The starting design is a 92-residue minibinder that lays its second helix across Salivary protein 15 of the tick Ixodes scapularis, with its third helix resting alongside. All structures and outcomes here are computed predictions, plausible but untested by experiment.

The target's sequence: NESGPTKADASTADKDTKKNNVQLRFPNYISNHQKLALKLLKICKDSKSSHNSLSSRSSDVINDKYVDFKNCTFLCKHGNDVNVTLNLPEDTPCGPNGQTCAEKNKCVGHIPGC

The starting binder, which is the first baseline: NRLLLIKKELKKMVEKMESLAKELKSKYSEDMYQDYQWLLLKLQLEVEEADEEPEEVFEFIKDMVKEEFSYEFYLESLKLFKEVEKVIKENQ

In silico complex, binder last:
């Protein structure tokens, strides 16, 4: 039985590493909500070069209700009614059994709860 | 150096905001608490990449909240912004 070394690194460090007060409405198979959310915000911010800066800094905001783990996309709002749909990183979990966005057709997305 | 000092100040601001957000969790709706969490995350990113004075970063965040979030959340976030301003003054 091979519970790999990669599995062991997640259990304890997750609690102490950098986290902590952040619990978003992401599926429970996402182990570090803050890490994913910051990554998405960075992707959103970096994507602003695809539109004209009309004035100052763009907003580049996201909300958890706009993250789609079934289709592996998220809505990035640059402000001034400029919104773009971007892809989640390929290594993003999208199901409870090891599915990732590298194989979108296997994604489960958010498991319904009551 | 001035850039290093700026980043230290901004990190203290983020820590203060995290503490305040915990107190708000029990007082606000789930949606408003989630909005605060995204605001904190946005601020963390801007602090990591800051090359400007803390006041300028903070003014950008206030404008962003006013533009992109509900008016109700913006009014509530003003309370948080007041506490952050105290932290900035205390580090002068």

Midway along the second helix, binder Trp38, Leu41 and Leu45 meet a largely nonpolar patch. Salt bridges flank it, joining binder Asp31 to target Arg25 at one end, and binder Glu46, Glu49 and Glu52 to the cluster of target Lys42, Lys45 and Arg57 at the other.

What happens with asparagine in place of Gln34, on the binder's second helix? Computed binding stays about level, and the baseline stands. The shorter amide keeps touching target Arg25, leaves target Leu24, and trades a hydrogen bond with the target's Gln23 backbone for one with Asp64. The exchange appears roughly even.

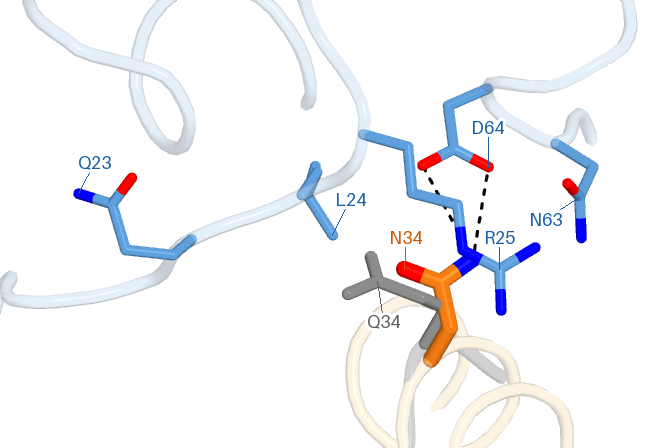
Asparagine (orange) in place of binder Gln34 (gray), with target Gln23, Leu24, Arg25 and Asp64 in blue. Each close-up shows one of several predicted models, with close polar atoms joined by dashes; the discussion ignores those that don't recur across predictions.

One turn along, does serine in place of binder Gln37 matter? Predicted binding hardly moves, so glutamine stays. It bonds to the target's Gln23 backbone and leans on Leu24, whereas serine touches target Val22. The glutamine's contacts seem replaceable, perhaps helped by new ones between the first helix and target Asn20.

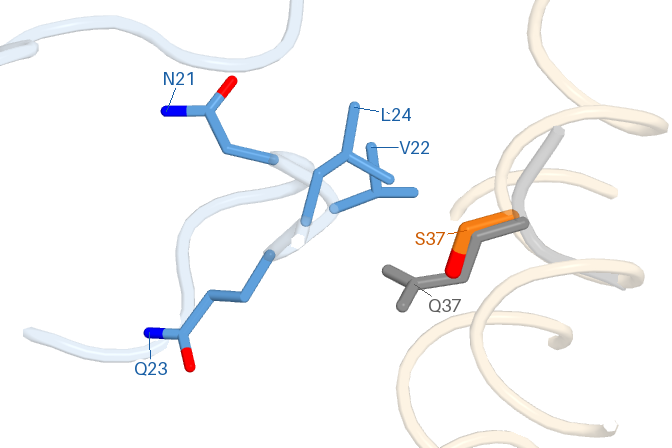
Serine in place of binder Gln37, near target Val22, Gln23 and Leu24.

How does the second helix take phenylalanine in place of binder Leu45? Computed binding goes down sharply, and the mutant is dropped. Leucine rests on target Leu41, while the ring also reaches target Leu38, Lys42 and Lys45. But the binder shifts, losing hydrogen bonds to target Gln23 and Asn63. The extra bulk probably gains local contact at the expense of the overall fit.

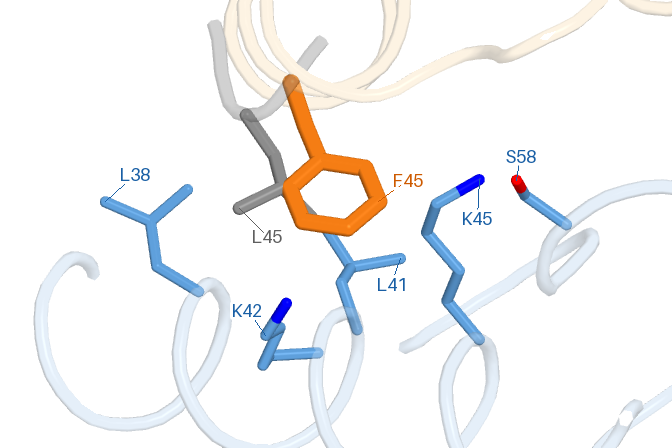
Phenylalanine in place of binder Leu45, with target Leu38, Leu41, Lys42 and Lys45.

What about isoleucine in place of binder Trp38, on the same helix? This is predicted to diminish binding, so tryptophan remains. Its broad ring lies among target Leu24, Phe26, Ala37, Leu41, Ile62 and Asn63, and hydrogen-bonds to Asp64. Isoleucine reaches only Leu24 and Ile62 of that pocket. Being nonpolar is apparently insufficient without the ring's size or its hydrogen-bond donor.

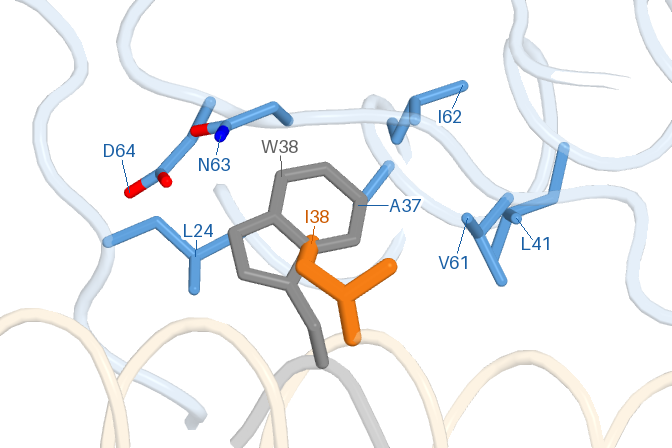
Isoleucine in place of binder Trp38, with target Leu24, Ala37, Leu41, Ile62 and Asp64.

What follows from tryptophan in place of binder Leu41, a turn further on? Predicted binding drops steeply, and leucine is retained. It nestles against target Val22, Leu24, Gln34 and Leu38, whereas the mutant cannot be placed reliably on the target. Crowding by the large ring is a reasonable guess, though there are no dependable new contacts to confirm it.

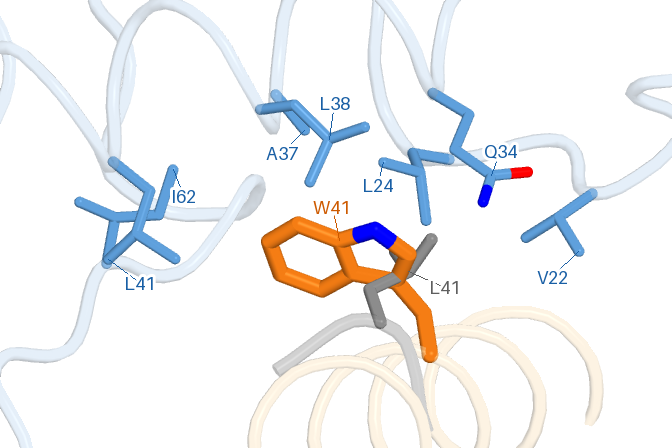
Tryptophan in place of binder Leu41, with target Val22, Leu24, Gln34 and Leu38.

Next door, what does serine in place of binder Lys42 do? Computed binding goes down, leaving the baseline as it is. Lysine's long side chain donates hydrogen bonds to the backbone of target Ser59 and Asp60. Serine merely grazes target Leu38, and the binder sits differently. It is probably too short to tether that stretch of backbone.

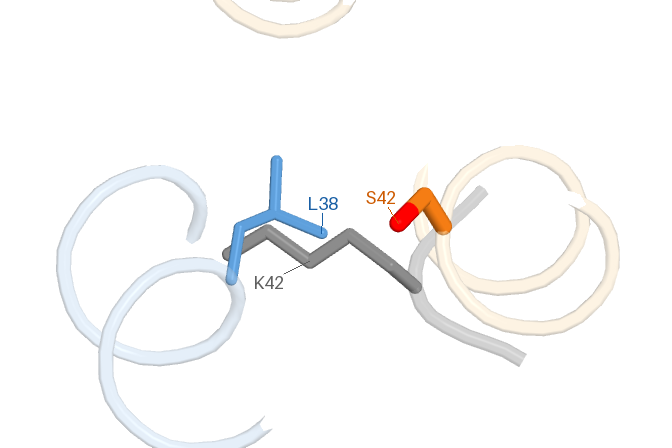
Serine in place of binder Lys42, near target Leu38, with the earlier binder overlaid on the mutant's pose.

On the third helix, how does glutamine in place of binder Met64 fare? It is predicted to diminish binding and is set aside. Methionine lies against target Ser59 and Val61, while glutamine bonds to the backbone of target Arg57 and Ser58. Those bonds may not repay the lost packing, especially as binder Lys42 also loses its bond to target Asp60.

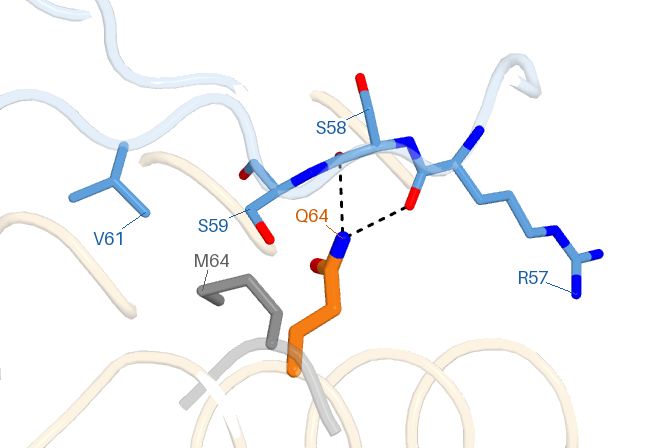
Glutamine in place of binder Met64, with target Arg57, Ser58, Ser59 and Val61.

Back on the second helix, what comes of tyrosine in place of binder Gln34? Computed binding goes up slightly, and this mutant becomes the baseline. Tyrosine gives up the hydrogen bond to target Gln23 but still rests on target Leu24 and Arg25. A flat ring may cover their nonpolar portions a little better than an amide does.

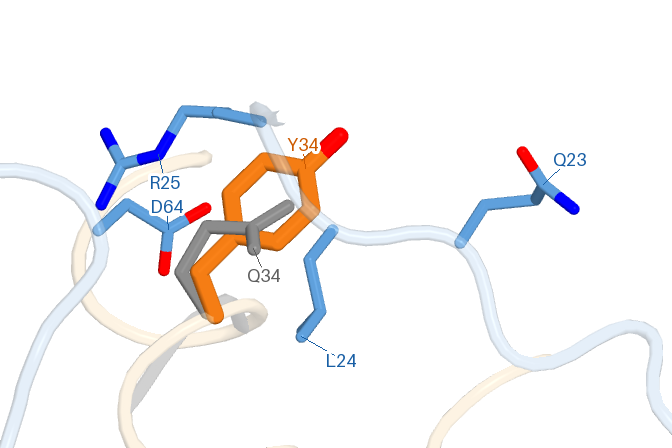
Tyrosine in place of binder Gln34, with target Gln23, Leu24, Arg25 and Asp64.

What if that binder helix carries tyrosine in place of Leu41, asparagine in place of Lys42 and threonine in place of Leu45? Together they are predicted to diminish binding greatly, and none is kept. In the baseline, the leucines cover target Gln34, Leu38 and Leu41, and the lysine holds the backbone of target Ser59 and Asp60. The mutant has no trustworthy docked arrangement. Both packing and tethering may suffer, but the blame cannot be divided among the mutations.

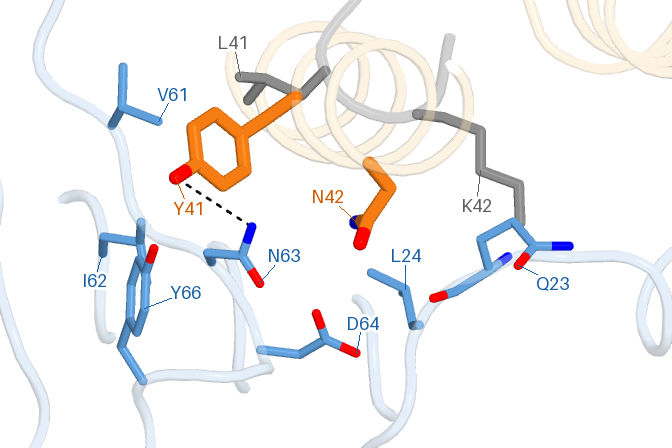
Tyrosine in place of binder Leu41 and asparagine in place of binder Lys42, near target Leu24, Ile62 and Asp64, with the earlier binder overlaid on the mutant's pose.

Does glutamine in place of Glu68, on the binder's third helix, change anything? Computed binding goes down, so glutamate stays. It hydrogen-bonds to target Ser59, while glutamine only brushes target Ser59, Val61, His78 and Gly79. Binder Lys42 also exchanges its backbone bonds for a salt bridge with target Asp60. The charged acceptor probably holds this region in position better than a neutral amide.

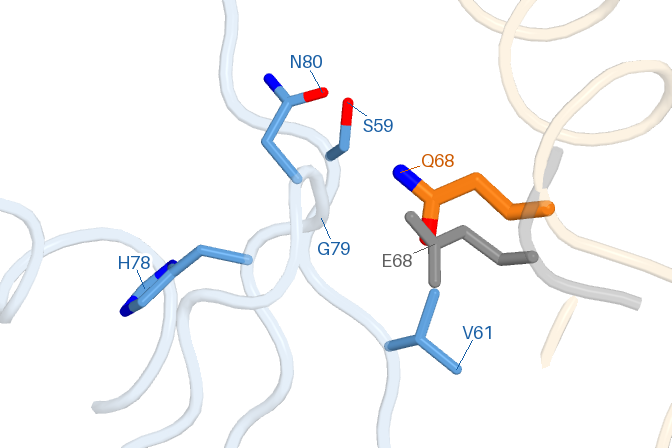
Glutamine in place of binder Glu68, with target Ser59, Val61, His78 and Gly79.

What is the effect of aspartate in place of binder Tyr34? It is predicted to boost binding, giving a new baseline. The ring's contacts with target Leu24 and Arg25 give way to a hydrogen bond with target Asn63, close to the like charge of target Asp64. Elsewhere, binder Lys42 gains a bond to target Arg57's backbone and binder Gln44 bonds to target Gln34, while binder Met64 loses its packing. The benefit may come from this wider resettling, since the local chemistry is mixed.

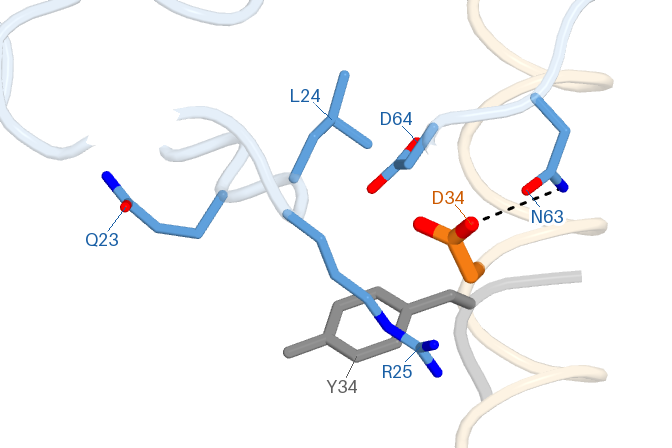
Aspartate in place of binder Tyr34, with target Leu24, Arg25, Asn63 and Asp64.

How does the binder do with asparagine in place of both Leu3 and Glu15, on the first helix, plus tyrosine in place of Asp34? Computed binding goes up, and all three mutations enter the baseline. Tyrosine returns to target Leu24 and Arg25, removing the like charge beside target Asp64. Neither asparagine touches the target consistently, and of their predecessors only Glu15 skims it, at target Lys19. Since tyrosine alone does less well than aspartate, and only the asparagines separate this mutant from the earlier tyrosine baseline, one or both probably help. The contacts do not explain how.

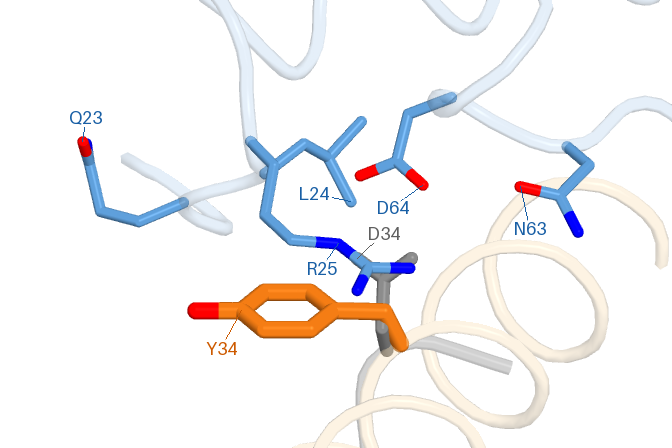
Tyrosine in place of binder Asp34, with target Leu24, Arg25, Asn63 and Asp64.

And leucine in place of Met17, isoleucine in place of Glu18 and lysine in place of Glu23, all on the binder's first helix? The set is predicted to diminish binding and is left behind. Isoleucine keeps glutamate's contact with target Val22 and adds Asn20, while the other two positions lack lasting target contacts before and after. The helix gains bonds to target Asp16 and Asn20, but binder Asp31 loses its salt bridges to target Arg25 and Lys65. That may be a poor trade, though no single mutation can be blamed.

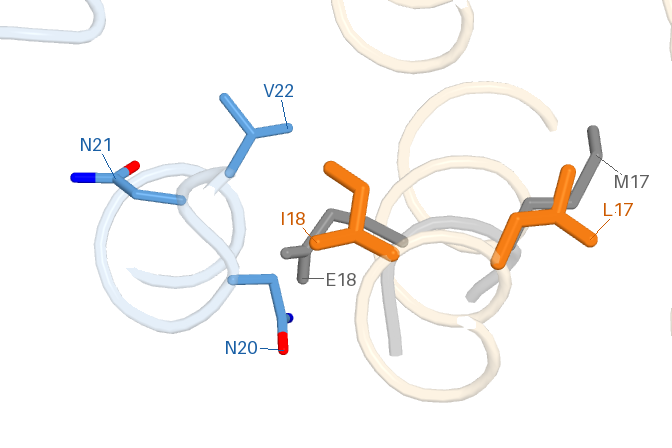
Isoleucine in place of binder Glu18 and leucine in place of binder Met17, with target Asn20, Asn21 and Val22.

What does methionine in place of binder Gln44 bring to the second helix? Computed binding is essentially unchanged, and the baseline holds. Glutamine touches target Leu38, whereas methionine finds no regular partner, and binder Glu49 loses its salt bridge to target Lys42. These contacts seem to carry little weight here.

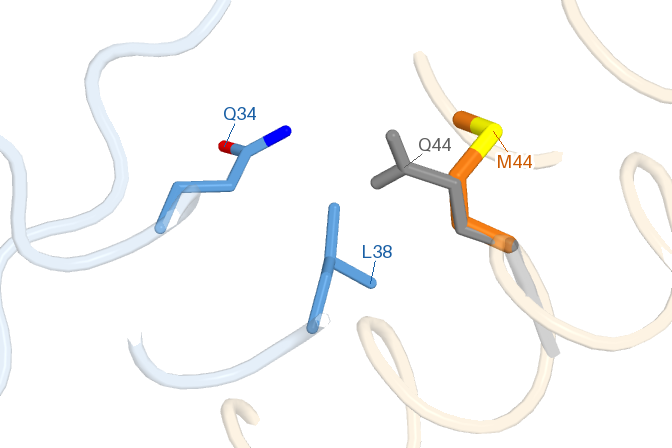
Methionine in place of binder Gln44, with target Gln34 and Leu38.

The best design overall therefore has asparagine in place of Leu3 and Glu15 and tyrosine in place of Gln34. Its predicted binding is far above that of the starting design, and its interface is modelled with confidence.

Its sequence: NRNLLIKKELKKMVNKMESLAKELKSKYSEDMYYDYQWLLLKLQLEVEEADEEPEEVFEFIKDMVKEEFSYEFYLESLKLFKEVEKVIKENQ

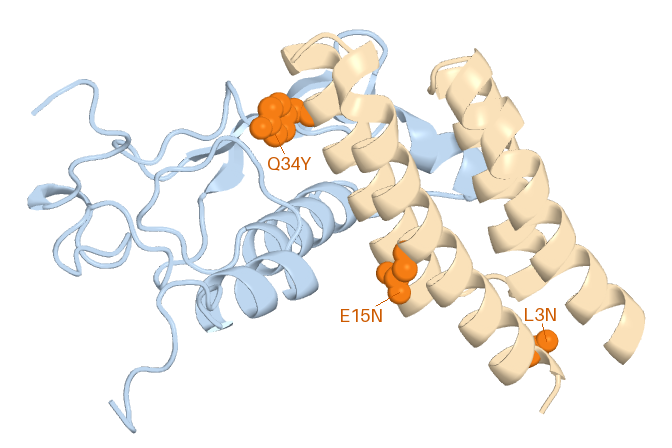
The whole final complex, with the target pale blue, the binder pale orange and side chains that differ from the start as orange spheres.

Against this target, the predictions favor a second helix with closely fitted side chains: a broad tryptophan at binder position 38, leucines at 41 and 45, and a long lysine at 42 to reach the target's backbone. On the third helix, they prefer methionine at 64 and glutamate at 68 to glutamine. Acidic binder residues at 31, 46, 49 and 52 complement the target's lysines and arginines, although no mutant tests them directly. Binder positions 37 and 44 tolerate the replacements tried, and 34 accepts either tyrosine or aspartate, the best design pairing tyrosine with asparagines at 3 and 15. The changes to avoid, by these predictions, are aromatic bulk at binder positions 41 and 45 and smaller side chains at 38 and 42.